A binder for this site has to satisfy two kinds of surface at once. Part of the site is greasy, lined with valine, leucine, isoleucine, alanine and phenylalanine side chains, which favor close contact with other nonpolar groups. Around and between them stand many aspartates and glutamates, whose negative charges are costly to bury without a partner. A good binder must therefore place nonpolar and positively charged side chains each where they belong.

The target was a DUF6894 domain-containing protein from Hyphomicrobiales, and the binder was a nanobody, a single antibody domain that usually grips its target through three loops, CDR1 to CDR3. All structures and binding effects described here were computed by a model, and none was measured. Residues are numbered sequentially along each chain.

Target sequence: MPRYFFHARVDGDLIPDREGFELRDADQAWRAATAVAVDLVEGESAGVALSIVIVVDDGAGNIVLEMPVSEAIASLDCPPRSN

Starting nanobody, the first lead: QVQLQESGGGLVQAGGSLRLSCAASERAYLFRNMGWFRQGPGKEREFAAAIDWRDGTTYYADSVKGRFTISRDNDKNTVYLQMNSLKPDDTAVYYCAALIYGLGRSPSSELAYNYWGQGTQVTVSS

Computed backbone of the complex, before any changes:
């Protein structure tokens, strides 16, 4: 089972995820990245967390996706072009 | 860059008490958990205690439960470890650590922690 690592980019600094998660595929990794975004905004004011980017890699140096927290939160409410 | 700074370590006789402190230099608003790990002579580093930075829920290793108390001061971005009834087996380097998001992670999992302090020595003499 593939292992994906969910790093956070804050003010240009990458905060590495050393543990990672075993997930079935990249679709599941996308859903997990969304869950990380939700967790981050629940911990602090939405304004601060919304500037964070979640960077997911496959442990082999390949970036699978980059998900801005602001986009992840917006996608939970409605179509991609909504607030 | 985030720095975790431990203090309060030292030499104490068995049965004594020490209080460790760990202050975060910045970005404490990102923390989900802060905690303490320890590494005794010739041993692997092990979990001691953690506190959920948001709701204050505490977690303890069985070996320290009832003797150690973790607490926080969010205004000072500081976590404390009150260590009572110390035993020679508590001798270790104590490391402060911080973790920025949960996603089902165990507060006792060393690899889940994103930031680490330099460590402070605690020595308990018999």
């Amino acid at each position: 089972m593939p292992r994906y690592f969910f790093h956070a980019r804050v003010d240009g600094d990458l905060i590495p995820d050393r543990e990672g998660f075993e997930l079935r595929d990249a679709d599941q990794a996308w859903r997990a990245a969304t869950a990380v975004a939700v967790d981050l905004v629940e911990g602090e004011s939405a304004g601060v967390a919304l500037s964070i980017v979640i960077v997911v890699d496959d442990g082999a140096g390949n970036i699978v996706l980059e998900m801005p927290v602001s986009e992840a939160i917006a996608s939970l409410d409605c179509p991609p072009r909504s607030n | 860059q985030v720095q975790l700074q431990e203090s309060g370590g030292g030499l104490v006789q068995a049965g004594g008490s020490l209080r460790l402190s760990c202050a975060a230099s910045e970005r404490a608003y990102l923390f989900r958990n802060m905690g303490w790990f320890r590494q005794g002579p010739g041993k692997e580093r092990e979990f001691a205690a953690a506190i959920d930075w948001r709701d204050g829920t505490t977690y303890y290793a069985d070996s320290v439960k009832g003797r150690f108390t973790i607490s926080r001061d969010n205004d000072k971005n500081t976590v404390y470890l009150q260590m009572n009834s110390l035993k020679p087996d508590d001798t270790a380097v104590y490391y402060c650590a911080a973790l920025i998001y949960g996603l089902g992670r165990s507060p006792s999992s060393e690899l889940a922690y994103n930031y680490w302090g330099q460590g402070t020595q605690v020595t308990v003499s018999s």

In the starting model, CDR1 and CDR2 lay near the target's Val10, Asp39 and Val48, while the long CDR3 reached from Phe6 and the helix residues Ala35, Val36 and Leu40 to the loop residues Asp17, Glu19 and Phe21. Each variant below carried its mutations together and was compared with the current lead.

The first variant combined Arg27 to Gln, Tyr29 to Ser and Leu111 to Phe. In CDR1, the binder's Arg27 paired with the target's Asp11 and Asp13 and touched Val10, while Tyr29 rested on Val48. In CDR3, Leu111 lay against Arg18 and Glu19. From what the model said, the combination likely diminished binding, and the lead stayed as it was. The new contacts could not be placed with confidence. One likely factor was that glutamine has no charge to offer the two aspartates.

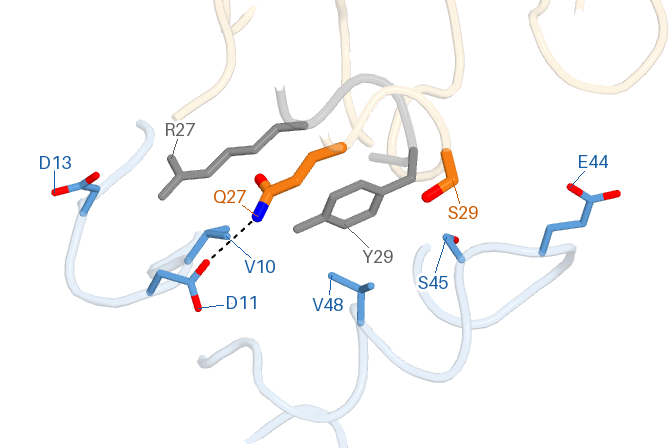
Close-up of Arg27 to Gln and Tyr29 to Ser, with the old side chains in gray, the new ones in orange and target residues including Val10, Asp11, Asp13 and Val48 in blue. The close-ups each come from a single predicted structure, whose polar contacts are dashed; the text counts only contacts that most of the models share.

The next variant changed CDR3 alone: Tyr101 to Leu, Leu103 to Pro and Arg105 to Ser. The binder's Tyr101 hydrogen-bonded to the backbone of the target's Phe6 and touched Phe6, Val36 and Leu40. Leu103 sat on Ala35 and Val36, and Arg105 paired with Asp17 and Glu19 beside Phe21. With these changes, the complex was expected to form less readily, so the lead was kept. The model gave no trustworthy placement for the new side chains. Serine's lack of charge probably left the target's acids at 17 and 19 without a partner.

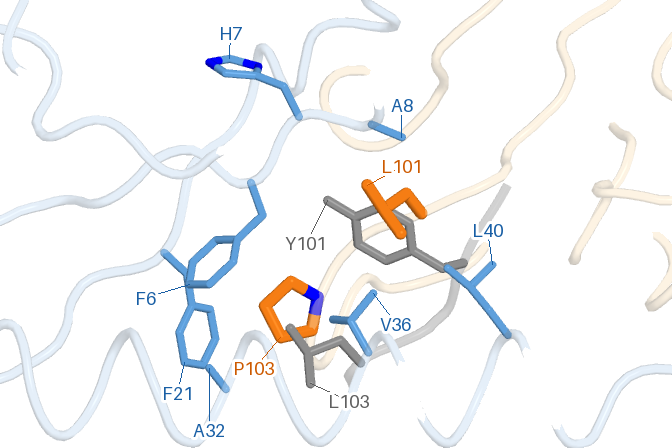
Close-up of Tyr101 to Leu and Leu103 to Pro beside the target's Phe6, Phe21, Val36 and Leu40.

Another variant joined Tyr29 to Phe and Leu30 to Glu in CDR1 with Arg105 to Ser in CDR3. In the lead, Tyr29 touched the target's Val48, Leu30 touched Val10, and Arg105 held Asp17 and Glu19. The triple substitution was predicted to reduce affinity for the target by a large margin, and the lead was unchanged. Its interface could not be modelled reliably. Glu30 probably suited the site poorly, since it put a negative charge where a nonpolar side chain had met a valine.

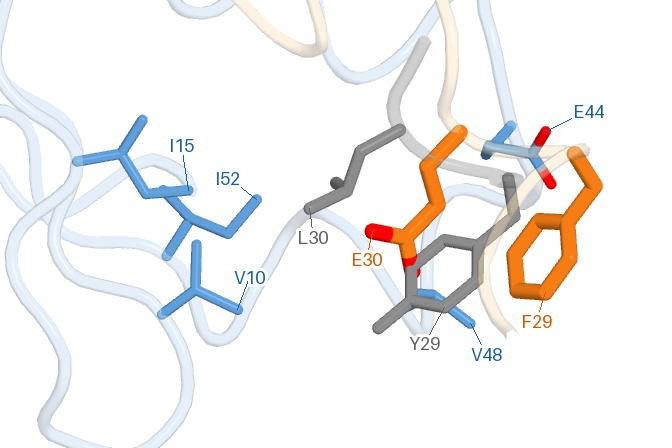
Close-up of Tyr29 to Phe and Leu30 to Glu, with the variant laid onto the earlier design's pose, near the target's Val10 and Val48.

Arg32 to Glu, Arg54 to Lys and Asn114 to Phe were then tried together. The binder's Arg32 and Arg54 both paired with the target's Asp39. Arg54 also hydrogen-bonded to that residue's backbone and touched Gly43, while Asn114 touched Ile15 and hydrogen-bonded to the backbone of Pro16. As a result of the three mutations, predicted affinity decreased, and the lead remained in place. No dependable contacts emerged for the new residues. The likeliest problem was Glu32, which would set a negative charge facing Asp39.

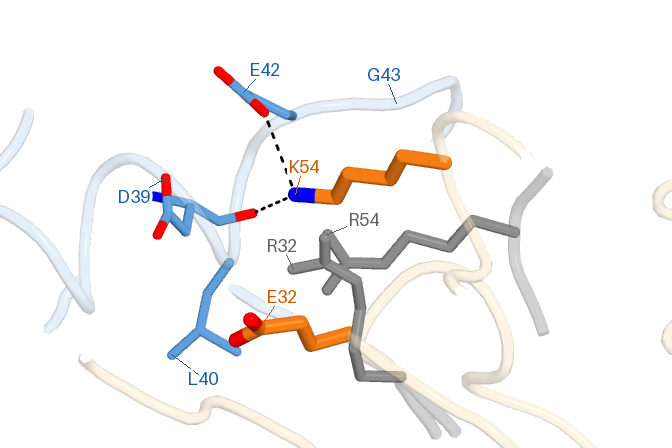
Close-up of Arg54 to Lys and Arg32 to Glu around the target's Asp39 and Gly43.

The following variant carried Arg105 to Tyr, Ala112 to Glu and Tyr115 to Ile, all in CDR3. Arg105 paired with the target's Asp17 and Glu19, Ala112 made only slight contact with Glu19, and Tyr115 lay on Ile15. Binding-wise, this variant was predicted to be impaired, and it did not replace the lead. The model was unsure where its side chains went. The mutations probably worked against the local charge, removing a positive group and adding a negative one near Glu19.

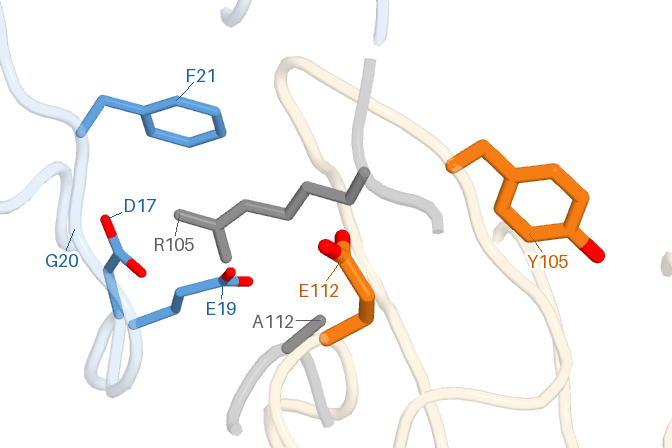
Close-up of Arg105 to Tyr and Ala112 to Glu near the target's Asp17, Glu19 and Phe21.

Arg32 to Lys, Gly102 to Ala and Ser109 to Pro came next. The binder's Arg32 paired with the target's Asp39, the backbone of Gly102 hydrogen-bonded to the same aspartate, and Ser109 hydrogen-bonded to Glu19. From what the model said, the set likely had almost no effect on binding, and the lead was not replaced. Lys32 stayed only loosely near Asp39, Ala102 kept the backbone hydrogen bond, and Pro109 lost the one to Glu19. Elsewhere, Tyr101 gave up Leu40 but gained a hydrogen bond to Asp17, and Ile100 reached Leu40. These gains may have offset the losses.

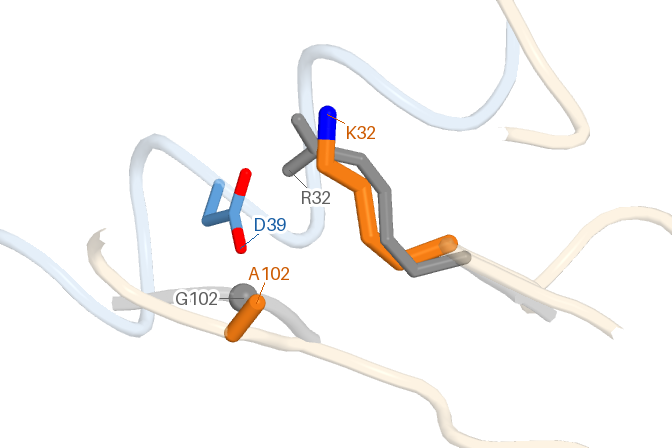
Close-up of Gly102 to Ala and Arg32 to Lys beside the target's Asp39.

A further variant paired Gly102 to Ala with Tyr29 to Ser and Ser109 to Asn. In the lead, Tyr29 touched the target's Val48, Gly102 bonded to Asp39 through its backbone, and Ser109 bonded to Glu19. The complex was predicted to form about as readily as before, so the lead stood. Ser29 now hydrogen-bonded to Ser45 through both side chain and backbone, and Leu30 moved onto Val48. Ala102 and Asn109 kept their predecessors' hydrogen bonds, while Arg27 lost its bond to the backbone of Val10. Small, polar Ser29 probably exchanged a greasy contact for a polar one.

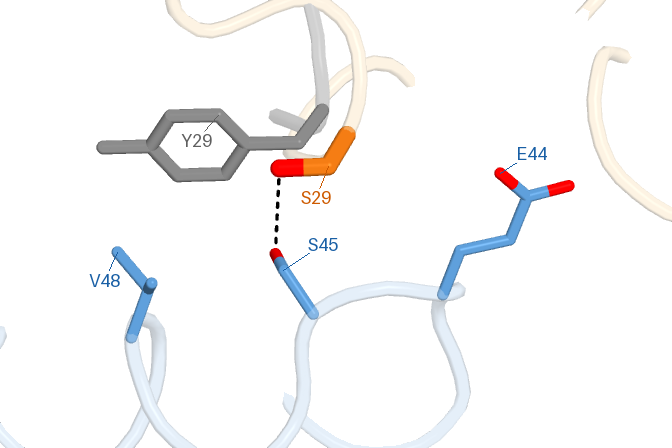
Close-up of Tyr29 to Ser near the target's Glu44, Ser45 and Val48.

Arg27 to Asn, Tyr101 to Trp and Arg105 to Glu formed the next set. Arg27 answered the target's Asp11 and Asp13, Arg105 answered Asp17 and Glu19, and Tyr101 sat among Phe6, Val36 and Leu40. The combined substitution was predicted to reduce affinity greatly, and the lead was retained. The resulting contacts were too uncertain to read. Reversing the charge at 105 probably set like charges against each other, while Asn27 could no longer pair with the aspartates.

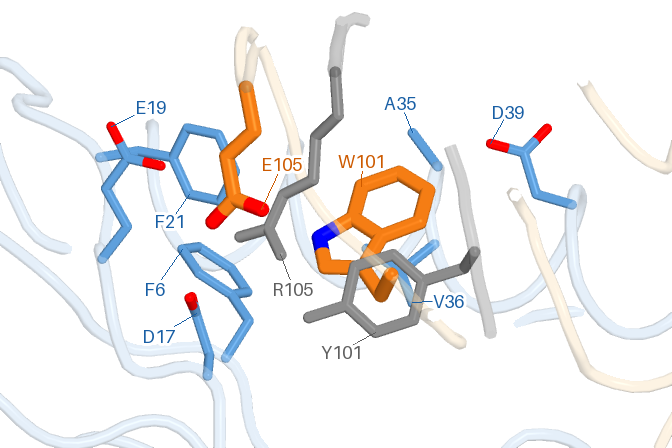
Close-up of Tyr101 to Trp and Arg105 to Glu near the target's Phe6, Asp17, Glu19 and Val36.

The same two arginines were altered again in a variant with Arg27 to Phe, Leu103 to Val and Arg105 to Leu. Besides the arginines' acidic partners, the old side chains included Leu103, which touched the target's Ala35 and Val36. As a result of these mutations, predicted affinity decreased sharply, and the lead did not change. Again, the model offered no pose worth trusting. Nonpolar side chains at 27 and 105 probably left acidic groups on the target unpaired.

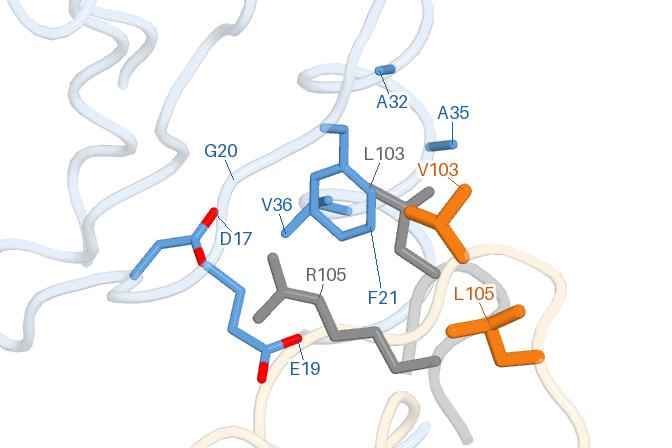
Close-up of Leu103 to Val and Arg105 to Leu near the target's Asp17, Glu19, Ala35 and Val36.

Tyr29 to Leu, Leu103 to Ile and Tyr115 to Lys were combined next. They replaced contacts with the target's Val48, with Ala35 and Val36, and with Ile15, in that order. Binding-wise, the variant was predicted to be severely impaired, and the lead was kept. Its side chains had no reliable placement. Lys115 was a plausible culprit, because it brought a charge to a spot where an aromatic ring had met nonpolar Ile15.

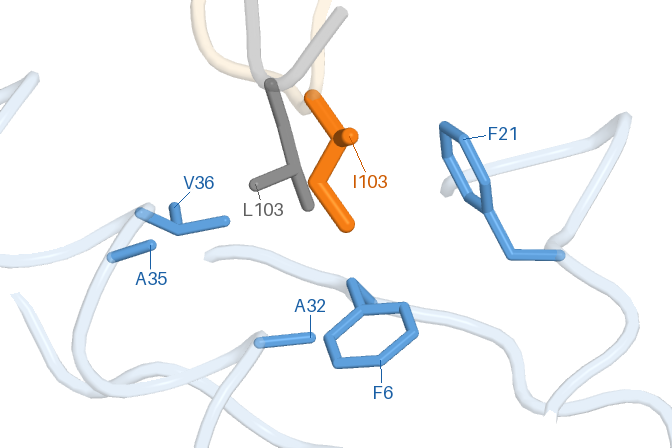
Close-up of Leu103 to Ile near the target's Phe6, Phe21, Ala35 and Val36.

Three conservative mutations followed: Ile100 to Val, Tyr101 to Phe and Tyr115 to Phe. Ile100 and Tyr115 both touched the target's Ile15, while Tyr101 combined greasy contacts with its hydrogen bond to the backbone of Phe6. From what the model said, the set likely had little effect on binding, and the lead stayed. Phe115 remained on Ile15, and Phe101 touched Phe6, His7 and Ala8, but Val100 made only marginal contact with Leu40. Arg54 and Leu103 gained contact with Asp39 as Gly102 lost its hydrogen bond there. Phenylalanine kept the aromatic ring at both positions, though without the hydroxyl at 101 the bond to Phe6 was gone.

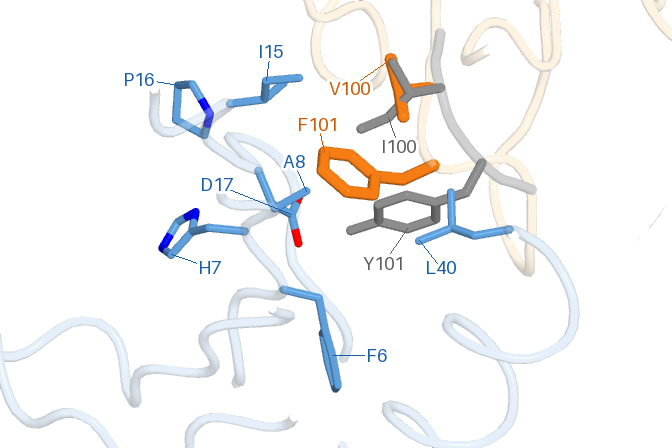
Close-up of Tyr101 to Phe and Ile100 to Val near the target's Phe6, Ala8, Ile15 and Leu40.

The next variant held Arg27 to Pro, Ser109 to Met and Leu111 to Asp. Arg27 paired with the target's Asp11 and Asp13, Ser109 hydrogen-bonded to Glu19, and Leu111 touched Arg18 and Glu19. With these mutations, the complex was expected to form far less readily, and the lead was unaltered. The new arrangement could not be modelled with confidence. Proline's lack of charge probably cost the pairing with the aspartates, and Asp111 added a negative charge near Glu19.

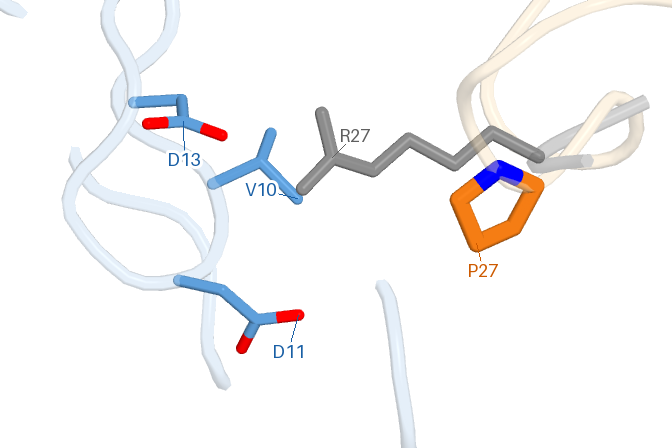
Close-up of Arg27 to Pro near the target's Val10, Asp11 and Asp13.

Tyr29 to Ser returned alongside Leu30 to Lys and Arg54 to Tyr. In the lead, Tyr29 touched the target's Val48, Leu30 touched Val10, and Arg54 paired with Asp39. The combined substitution was predicted to reduce affinity by a wide margin, leaving the lead in place. Where the new side chains settled was unclear. Tyr54 could not replace arginine's charge opposite Asp39, which probably contributed.

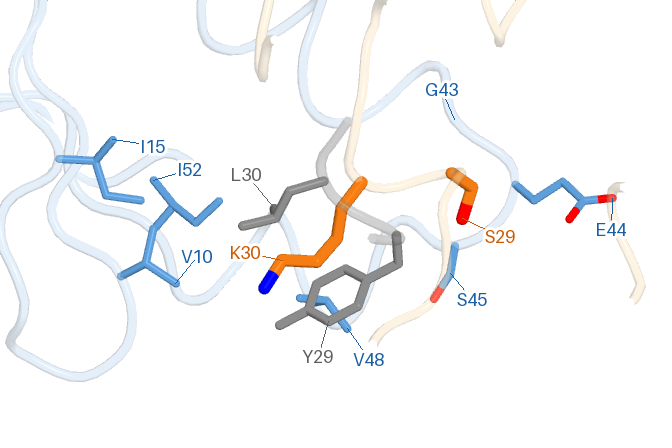
Close-up of Leu30 to Lys and Tyr29 to Ser near the target's Val10, Ser45 and Val48.

Arg27 to Pro also appeared with Ser109 to Thr and Tyr113 to Trp. Arg27 and Ser109 had the acidic partners already described, while Tyr113 came only just within reach of the target's Arg18. As a result of the three mutations, predicted affinity fell steeply, and the lead held its place. The model reached no firm view of the interface. The missing positive charge at 27 was again a likely factor, although the other two mutations could not be excluded.

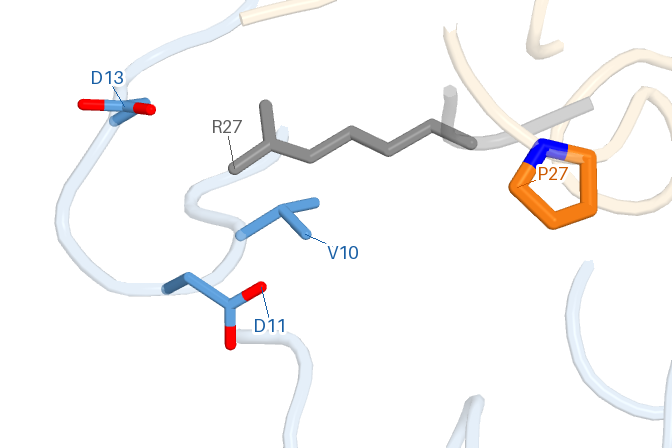
Close-up of Arg27 to Pro, with the variant laid onto the earlier design's pose, near the target's Val10, Asp11 and Asp13.

Tyr29 to Ser, Arg32 to Lys and Trp53 to Leu were then brought together. Tyr29 touched the target's Val48 and Arg32 paired with Asp39, whereas Trp53, in CDR2, had no steady contact with the target. Binding-wise, this variant was predicted to be improved, and it became the current lead, carrying all three mutations forward. Ser29 and Lys32 made only light contact with Ser45 and Asp39, and Leu53 still touched nothing steadily. However, the unmutated framework residue Lys76 now paired with Glu44, and Ile100 reached Leu40. The new pairing of opposite charges may have helped, but no single mutation could be credited.

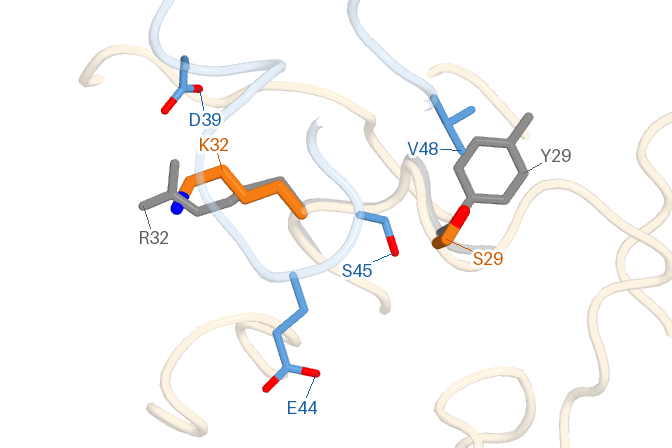
Close-up of Tyr29 to Ser and Arg32 to Lys near the target's Asp39, Ser45 and Val48.

On this new lead, Leu103 to Ile, Ser109 to Asn and Tyr115 to Phe were introduced. Leu103 now touched the target's Phe21 and Ala35, Ser109 hydrogen-bonded to Glu19, and Tyr115 lay on Ile15. From what the model said, the set likely enhanced binding, and it became the current lead with all three mutations retained. Ile103 touched Phe21, Ala35, Val36 and Asp39, Asn109 kept the bond to Glu19, and Phe115 stayed on Ile15. Leu30 lost a contact with Ile52. The broader nonpolar contact at 103 may have contributed, though the three effects were not separated.

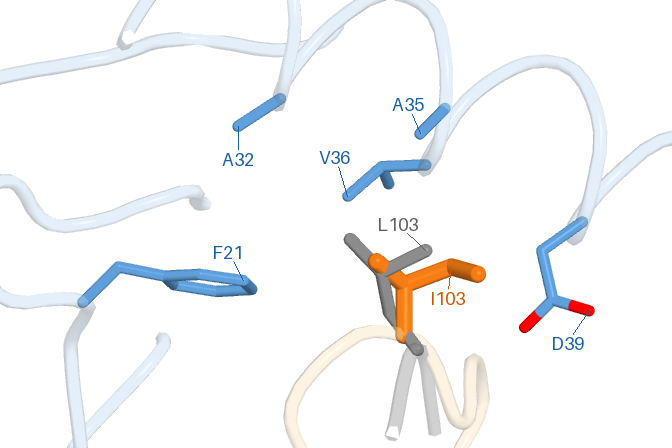
Close-up of Leu103 to Ile near the target's Phe21, Ala35, Val36 and Asp39.

Leu99 to Met, Tyr101 to Asp and Ala112 to Ser were tested on that lead. Leu99 had no steady contact with the target. Tyr101 bonded to the backbone of Phe6 and touched Phe21, Val36, Asp39 and Leu40, and Ala112 only grazed Glu19. With these mutations, the complex was predicted to form less readily, so the lead was kept. Ser112 gained a hydrogen bond to Glu19, but Asp101 sat close to Asp39, and Gly102 lost its hydrogen bond to that residue. Ile103 shifted from Ala35 and Asp39 to Phe6 and Ala32. Repulsion between the two aspartates was a likely cause.

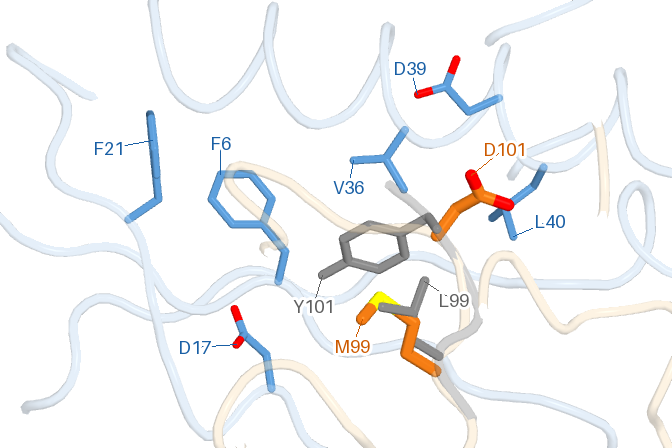
Close-up of Tyr101 to Asp and Leu99 to Met near the target's Phe6, Val36, Asp39 and Leu40.

Tyr101 to Asp and Ala112 to Ser were also combined with Arg54 to Lys, which replaced an arginine that paired with the target's Asp39, bonded to its backbone and touched Gly43. This substitution was predicted to reduce affinity greatly, and the lead was retained. Lys54 kept only the backbone hydrogen bond, and Asp101 again lay near Asp39. Ser112 bonded to Glu19, and Ser29 and Leu30 gained contacts, but Lys76 lost its pairing with Glu44. Weaker charge pairing, together with the crowding of like charges, probably outweighed the gains.

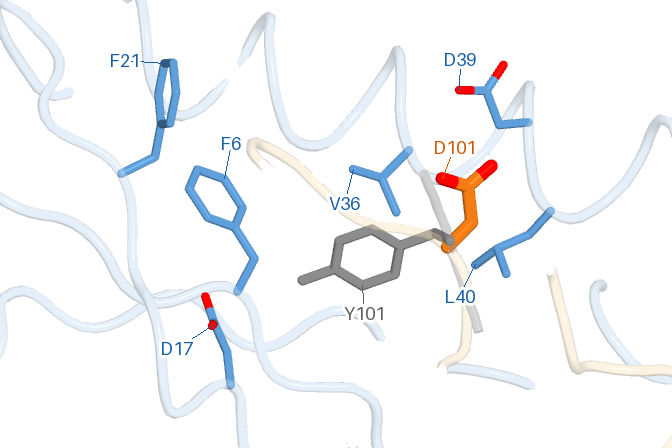
Close-up of Tyr101 to Asp near the target's Phe6, Phe21, Val36 and Asp39.

The best design overall was therefore the lead carrying Tyr29 to Ser, Arg32 to Lys, Trp53 to Leu, Leu103 to Ile, Ser109 to Asn and Tyr115 to Phe. It was predicted to bind far better than the starting nanobody, with moderate confidence in its modelled interface.

Final nanobody: QVQLQESGGGLVQAGGSLRLSCAASERASLFKNMGWFRQGPGKEREFAAAIDLRDGTTYYADSVKGRFTISRDNDKNTVYLQMNSLKPDDTAVYYCAALIYGIGRSPSNELAYNFWGQGTQVTVSS

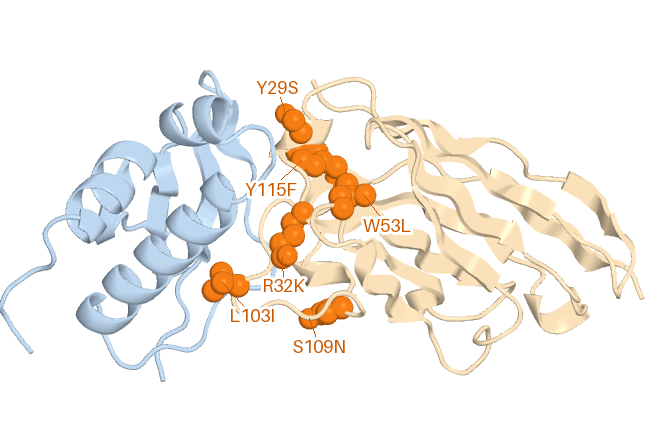
The whole final complex, with the target in pale blue, the binder in pale orange and the side chains that differ from the start shown as orange spheres.

For this target, the predictions favored positive charge on the binder wherever the target is acidic. Arg27 faced Asp11 and Asp13, Arg105 faced Asp17 and Glu19, and Arg54 faced Asp39. Every variant that replaced one of them was predicted to be worse, though always with other mutations present. Position 32 accepted lysine, and Lys76 offered a further pairing with Glu44.

Between these charges, the predictions favored nonpolar and aromatic side chains. Tyr101 served the pocket around Phe6, Val36 and Leu40; phenylalanine was tolerated there in one combination, while leucine, tryptophan and aspartate appeared only in weaker variants. An aromatic residue at 115 suited Ile15, and leucine at 30 suited Val10. Isoleucine at 103 belonged to the best design, yet it also occurred in a much weaker variant, so its value depended on its companions or remained unproven. The same caution applies to serine at 29. At 109, serine or asparagine could bond to Glu19.

The clearest thing to avoid was added negative charge: each variant that brought an aspartate or glutamate to position 30, 32, 101, 105, 111 or 112 was predicted to bind less well. Since mutations were always tested in threes, these lessons are best treated as well-supported guesses, to be checked one mutation at a time.